Mutating a minibinder against a LytR/CpsA/Psr regulator domain

The target is the LytR/CpsA/Psr regulator C-terminal domain-containing protein from Litorihabitans aurantiacus.

Target sequence: MRVLNGASVQGLAGRVGEVVSGDGWTTVVPGNYTSPQPQVSTIFYNNEDLLDEAQALGALLGIEPITELADVPTITVVLRPDFQE

Starting binder sequence: HALEGGLSERERALAEKLIGRIRRFVRQRLRQAKSPREVERLIRVVRAVEARLPRRFRRSGEPGGWPYLAERLDELFEEIERAFEELARREQ

Modelled complex:
């Protein structure tokens, strides 16, 4: 999965990635997010078989928007300023 | 010697935060649920969360950390099961 920092908080994606890696999600790639949308923290997944996993991740991180988007290469967590660590 | 739960203050605070997030998620989904099938999905999601909780809460040899989380999760599963049974009775 990818964890993308769109919140302008230094090191945020790395710290969130460490939490979810400790929870048994394999391979977490931190990165930066520069698009203006979405404006709230959101989890994207790319097929129906990943819905339960994406929802589990949302429950763990406190992220409510769980949205199917075929164009993401993997489950993608977009962190925005609303995210509370 | 602080061996209650086997967790540091920071780890205990994280555990409480995670349980709070999971509880809010569950209760929000239960308020929205219209059918037993939606509650069955919620059970699977919470089981997936349980299987993935941070390894430090499940380290062997440390007293206390996992039993607290396990009890809190058991309470949530009981709440979900009651909601399932109620919806199942009403659906036919």
């Amino acid at each position: 999965m990818r964890v993308l920092n769109g919140a302008s908080v230094q090191g945020l994606a790395g710290r969130v990635g460490e939490v979810v890696s400790g929870d048994g999600w394999t391979t977490v790639v931190p990165g930066n997010y520069t698009s203006p949308q979405p404006q709230v923290s959101t989890i994207f997944y790319n097929n129906e078989d990943l819905l339960d996993e994406a929802q589990a991740l949302g429950a763990l991180l406190g992220i409510e928007p769980i949205t199917e988007l075929a164009d993401v290469p993997t489950i993608t967590v977009v962190l925005r300023p609303d995210f509370q660590e | 010697h602080a061996l209650e739960g086997g967790l540091s203050e920071r780890e205990r605070a994280l555990a409480e935060k995670l349980i709070g997030r999971i509880r809010r998620f569950v209760r929000q989904r239960l308020r929205q649920a219209k059918s037993p099938r939606e509650v069955e999905r919620l059970i699977r999601v919470v089981r997936a969360v349980e299987a993935r909780l941070p390894r430090r809460f499940r380290r062997s040899g440390e007293p206390g950390g996992w039993p607290y989380l396990a009890e809190r999760l058991d309470e949530l599963f009981e709440e979900i099961e009651r909601a399932f049974e109620e919806l199942a009775r009403r659906e036919q």

All structures and binding effects described here are computed predictions, not laboratory measurements.

Trial 1 makes the mutations R21M and P54K. On the binder's first helix, R21 hydrogen-bonds to the backbone of target L60 and Q84 and rests against target L61 and G62. The binder's loop residue P54 grazes target G22. Is a colleague right to expect poorer binding than with the starting design?

Result: Yes, predicted binding is far poorer, and no reliable pose emerges. Methionine cannot reproduce arginine's hydrogen bonds, and replacing proline may loosen the loop; either could be responsible.

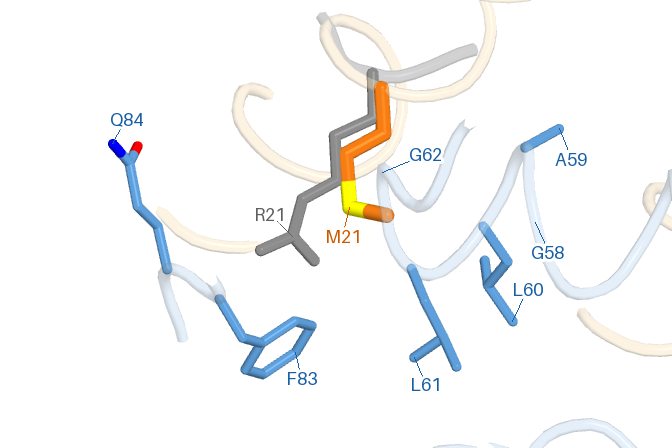
R21M laid onto the earlier pose near target L60, G62 and Q84, with the old side chain gray, the new one orange and target residues blue. Each close-up shows one of several predicted models, with close polar atoms joined by dashes; the description keeps to bonds found in a majority of the models.

Trial 2 makes A13R and Q32E, both on the first helix and neither in steady contact with the target. Which is predicted to bind more strongly, the variant or the starting design?

Result: The variant appears stronger and becomes the current lead, carrying both mutations forward. Neither new side chain settles against the target, so contacts do not explain the gain.

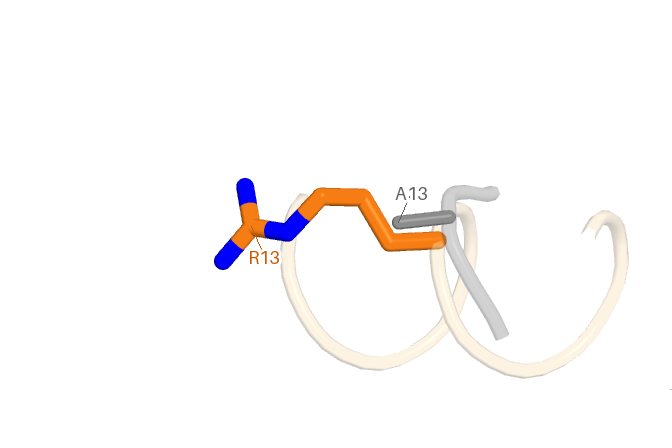
A13R, with no target residue close enough to be drawn.

Trial 3 makes F25N and A48T. F25, on the first helix, lies against target A59, while A48, on the second, brushes target E53 and A56. How does this pair change predicted binding?

Result: It erodes it severely. N25 still meets target A59, T48 reaches target A56, and binder R52 picks up target W25. However, binder V45 loses target D52, and binder V49 and R52 lose target L60. Polar side chains may suit this largely nonpolar surface poorly.

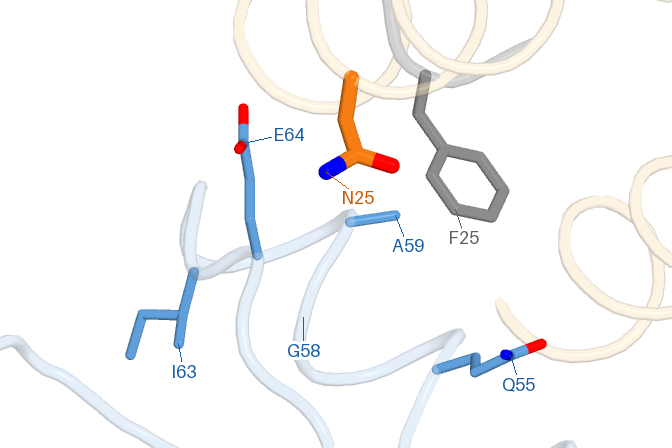
F25N beside target Q55, G58 and A59.

Trial 4 makes K17H and F25I on the first helix. K17 lies along target E85 and hydrogen-bonds to its backbone, and F25 covers target A59. Could these mutations weaken the modelled interaction?

Result: Yes, they likely weaken it greatly. H17 only skims target E85, although I25 keeps target A59 and binder R21 adds target G62. Histidine's shorter reach may matter, as may the loss of the broad ring at 25.

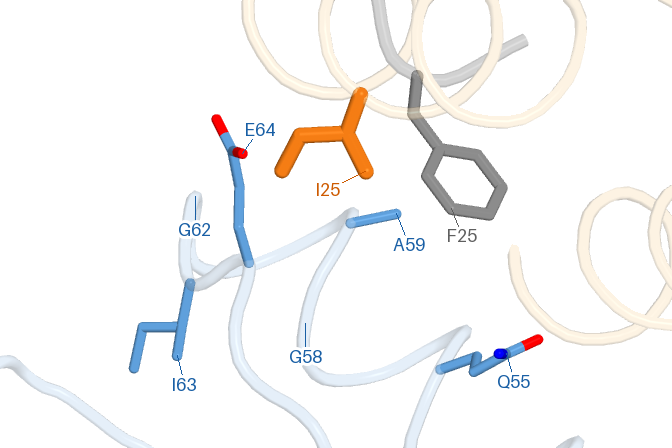
F25I near target G58, A59 and G62.

Trial 5 makes V45I and R52E on the second helix. V45 nestles against target D52, Q55 and A56. Binder R52 hydrogen-bonds to target T26, forms a salt bridge with target E53 and touches target L60. Does the variant retain less predicted affinity than the current lead?

Result: Yes, far less, and it has no dependable pose. Placing glutamate opposite target E53 plausibly turns attraction into repulsion, though this trial cannot separate the mutations.

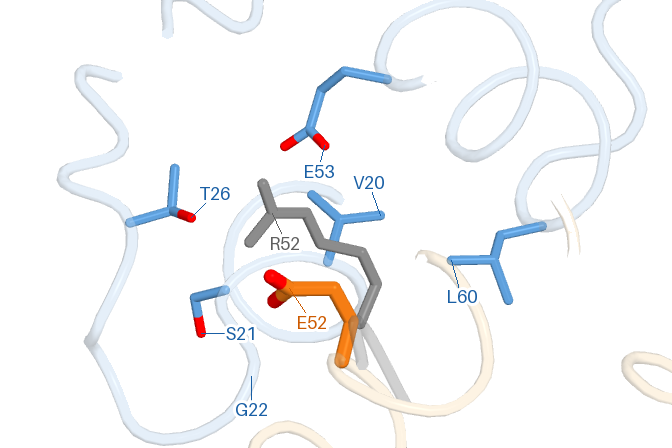
R52E laid onto the earlier pose, near target T26, E53 and L60.

Trial 6 makes K17W and F25M, replacing the first-helix lysine bonded to target E85 and the ring on target A59. Would you agree with a colleague who predicts poorer binding?

Result: Your colleague matches the prediction, which is much poorer and leaves the placement uncertain. Tryptophan lacks lysine's charge and flexible reach, and methionine lacks a flat face. Either loss could contribute.

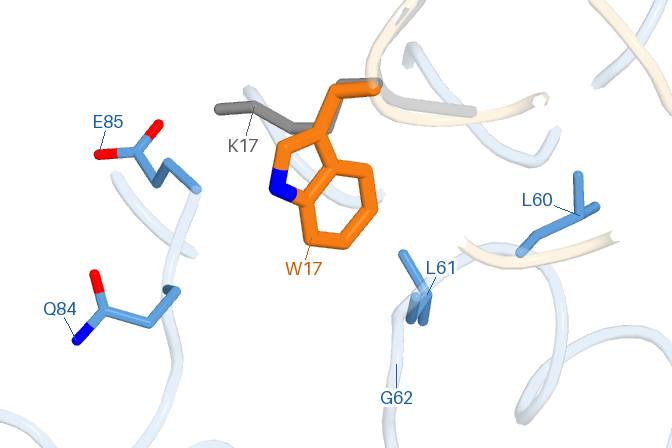
K17W laid onto the earlier pose, near target Q84 and E85.

Trial 7 makes R21I and R44A. R21 bonds to the backbone of target L60 and Q84, and R44, on the second helix, forms a salt bridge with target D52. Which should bind more strongly, the variant or the current lead?

Result: The current lead is predicted to be far stronger, and the variant finds no convincing pose. Neither new side chain can hydrogen-bond, so polar anchors probably disappear from both helices at once.

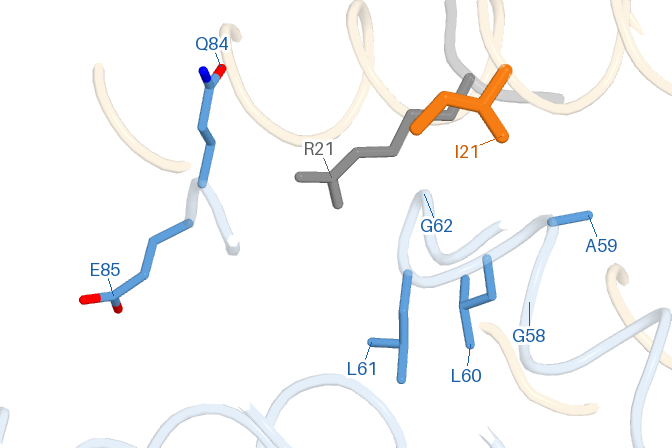
R21I near target L60, G62 and Q84.

Trial 8 makes R41V and V49L on the second helix. R41 touches target L51 and pairs with the charge of target D52, while V49 sits against target A56 and L60. What happens to predicted binding?

Result: It falls sharply, with no trustworthy pose. Valine gives up the salt bridge, and leucine may be too large for the space against the target's helix.

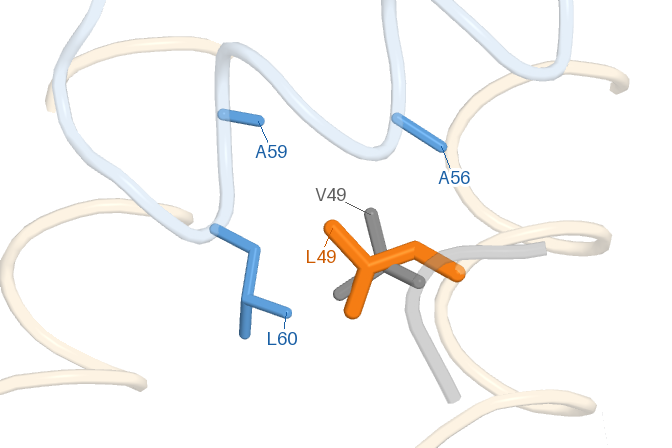
V49L facing target A56, A59 and L60.

Trial 9 makes R41Q and R55L. R41 contacts target L51 and D52, and the binder's loop residue R55 forms a salt bridge with target D23. Could this weaken the interaction?

Result: Unlikely; predicted binding stays similar, and the current lead is kept. Q41 only grazes target L51, D52 and Q55, while L55 makes a backbone hydrogen bond with target D23. Both salt bridges seem dispensable here, which casts more suspicion on V49L in trial 8.

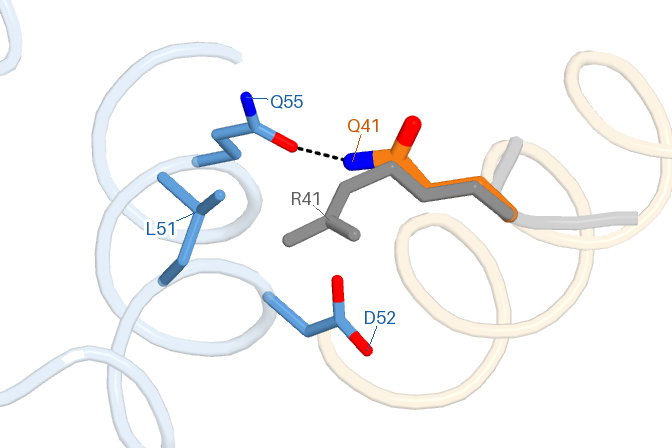
R41Q beside target L51, D52 and Q55.

Trial 10 makes R21E and A48V. R21 bonds to the backbone of target L60 and Q84, and A48 lightly touches target E53 and A56. Does the variant keep less predicted affinity?

Result: Yes, it keeps less. V48 now rests on target E53 and A56, but E21 barely reaches target A59, L60 and G62, and binder K17 loses its hydrogen bond to target E85. Glutamate cannot donate hydrogen bonds to backbone oxygens, which may outweigh any benefit at 48.

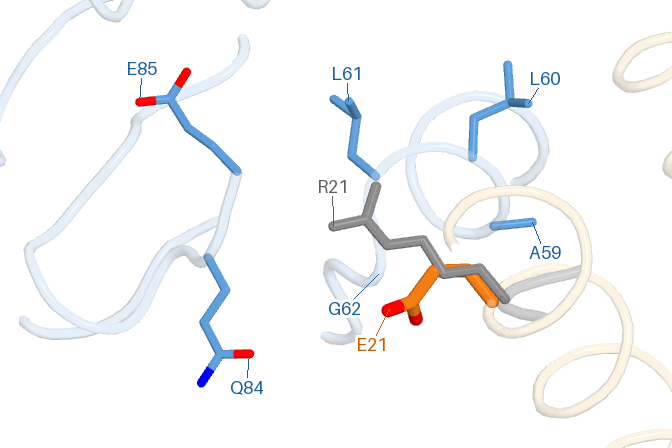
R21E near target A59, L60 and G62.

Trial 11 makes R21K and R55M, replacing the arginine bonded to the backbone of target L60 and Q84 and the one paired with target D23. A colleague expects poorer binding; what is your opinion?

Result: The prediction agrees, with a large drop and no settled pose. Since leucine was tolerated at 55, R21K is the likelier cause. Positive charge alone may not suffice at 21, where hydrogen-bond geometry could matter more.

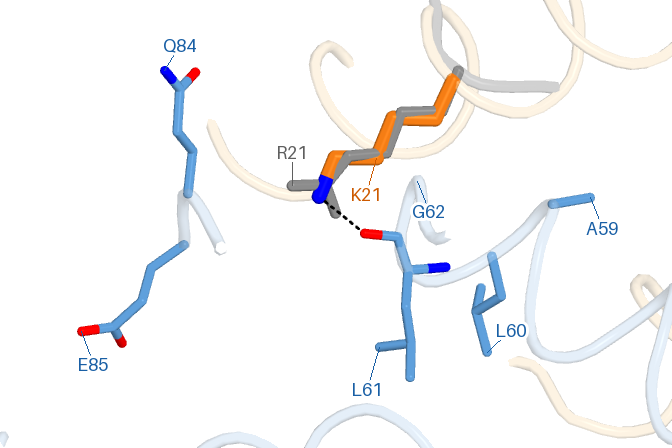
R21K near target L60, L61 and Q84.

Trial 12 makes I22A and V45A. I22, on the first helix, skims target A59 and L60, and V45 fits against target D52, Q55 and A56. How does the variant rank against the current lead?

Result: The current lead is predicted to bind far more strongly, and the variant cannot be placed reliably. Shrinking both side chains probably leaves gaps at the interface or between the binder's own helices.

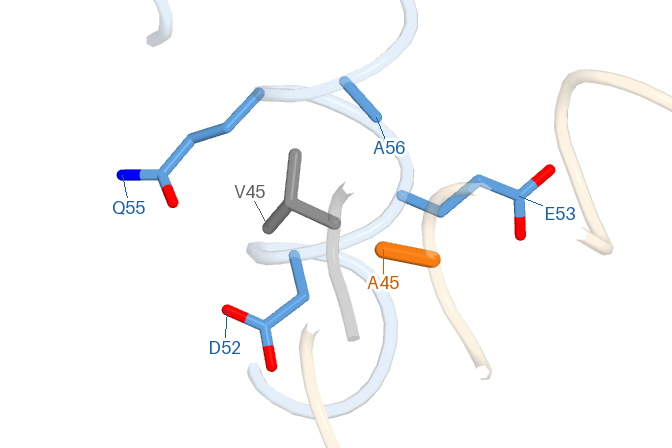
V45A opposite target D52, Q55 and A56.

Trial 13 makes R21N and A48I. R21 touches target L61 and bonds to the backbone of target L60 and Q84, while A48 just reaches target E53 and A56. How does predicted binding change?

Result: It improves, and the variant becomes the current lead with both mutations. N21 keeps the bond to target L60 and rests on target G62, while I48 presses against target D52 and A56. Binder L14 gains target V19, binder K17 moves its backbone bond from target E85 to Q84, and binder R52 bonds to the backbone of target G24. Binder V49 and R52 let go of target L60. Asparagine may supply a compact hydrogen-bond donor while isoleucine fills spare room, but neither can be credited alone.

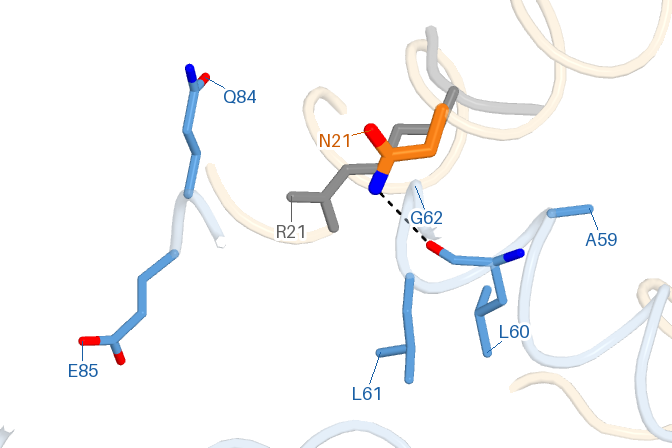
R21N beside target L60, L61 and G62.

Trial 14 makes R29Q and A33L. R29, on the first helix, brushes target Q55, and A33, in the following loop, has no steady target contact. Could the pair weaken binding?

Result: Unlikely; the prediction is similar, and the current lead stays. Q29 still brushes target Q55, which binder F25 now also meets, and L33 makes no lasting contact. Both positions seem peripheral.

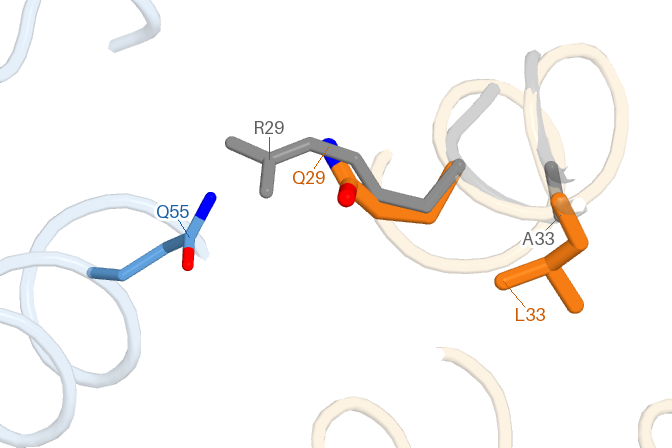
R29Q and A33L, with target Q55.

Trial 15 makes V45I and R90L. V45 contacts target D52, Q55 and A56, whereas R90, on the third helix, has no steady partner on the target. Is less predicted affinity retained?

Result: No, about the same, so the current lead remains. I45 keeps valine's contacts, and L90 makes none. Binder I48 gains target E53, while binder K17 and R52 lose their bonds to the backbone of target Q84 and G24. Isoleucine's acceptability here points toward R52E as the problem in trial 5, although the surrounding design has changed.

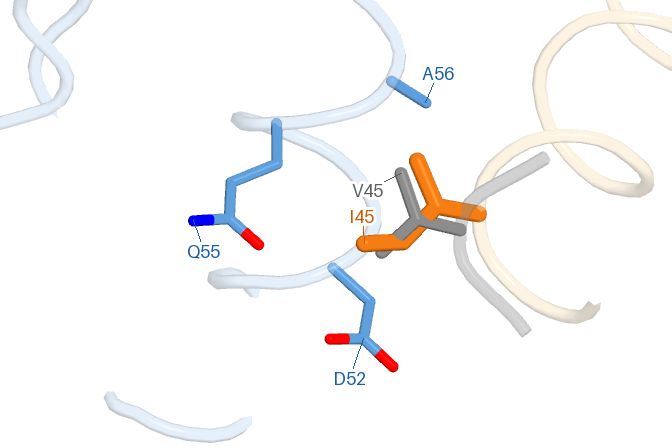
V45I against target D52, Q55 and A56.

Trial 16 makes G6R in the opening loop and E9P on the first helix, neither position having a steady target contact. Is a colleague right to expect poorer binding?

Result: No, predicted binding is comparable, and neither mutation is kept. Both new residues remain off the interface, though binder I48 gains target E53. Proline is probably tolerated because it sits near the start of the helix.

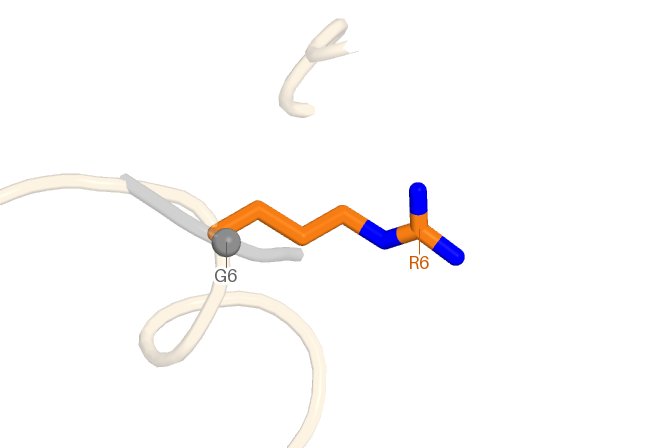
G6R, with no target residue near enough to show.

Trial 17 makes R29S and V49Y. R29 grazes target Q55, and V49 rests on target A56. Which should bind more strongly, the variant or the current lead?

Result: The current lead has the stronger predicted binding. S29 loses touch with the target, and Y49 lies on target A59 and L60 instead of A56. Binder I22 loses target L60, while binder I48 gains target E53. The bulky ring may crowd its neighbour out, consistent with the suspicion about leucine at 49.

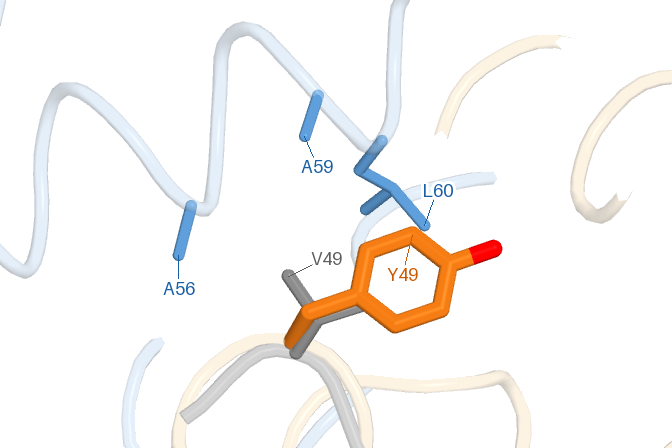
V49Y against target A56, A59 and L60.

Trial 18 makes K17E and R52Y. K17 bonds to the backbone of target Q84 and touches target E85. Binder R52 bonds to the backbone of target G24, lies against target W25 and forms a salt bridge with target E53. What does this do to predicted binding?

Result: It erodes it greatly. E17 hardly touches target E85, and Y52 retains only target W25. Binder L53 gains target L60, and binder R56 bonds to the backbone of target E18 and V19, evidently without compensating. Losing positive charge beside acidic target residues is a plausible cause.

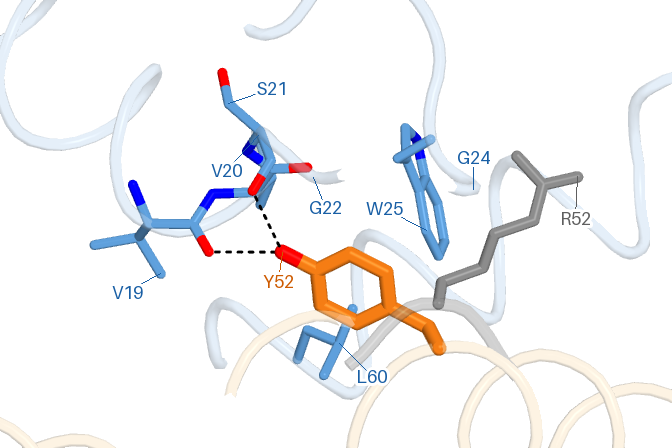
R52Y near target G24, W25 and L60.

The best design overall comes from trial 13 and carries A13R, R21N, Q32E and A48I. It has a confidently modelled interface and is predicted to bind better than the starting design.

Final binder sequence: HALEGGLSERERRLAEKLIGNIRRFVRQRLREAKSPREVERLIRVVRIVEARLPRRFRRSGEPGGWPYLAERLDELFEEIERAFEELARREQ

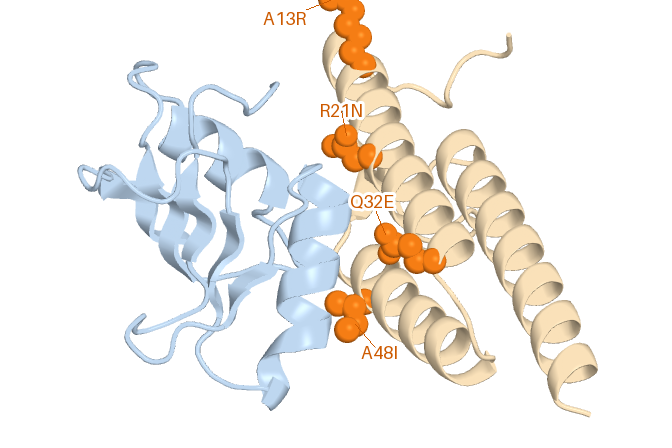
The final complex, with the target pale blue, the binder pale orange and side chains that differ from the start as orange spheres.

The predictions favor a binder that covers the target's helix around A56, A59 and L60 with well-fitted nonpolar side chains. Binder L18, I22 and F25 do this from the first helix, and V45, I48 and V49 from the second, with L14 reaching target V19. Valine or isoleucine suits 45, while 49 seems to prefer staying small. Position 21 appears to need a suitably shaped hydrogen-bond donor for the backbone of target L60: arginine, or asparagine as tested alongside I48.

Around that patch, the predictions favor positive residues facing the target's acidic groups: binder K17 near target Q84 and E85, R44 at target D52, and R52 at target E53 and G24. Binder R55 and R58 meet target D23, though the charges at 55 and 41 appear optional. Because mutations came in pairs, the cautions are inferences: avoid acidic residues at 17, 21 and 52, losing the ring at 25, shrinking 22 and 45 together, and adding bulk at 49.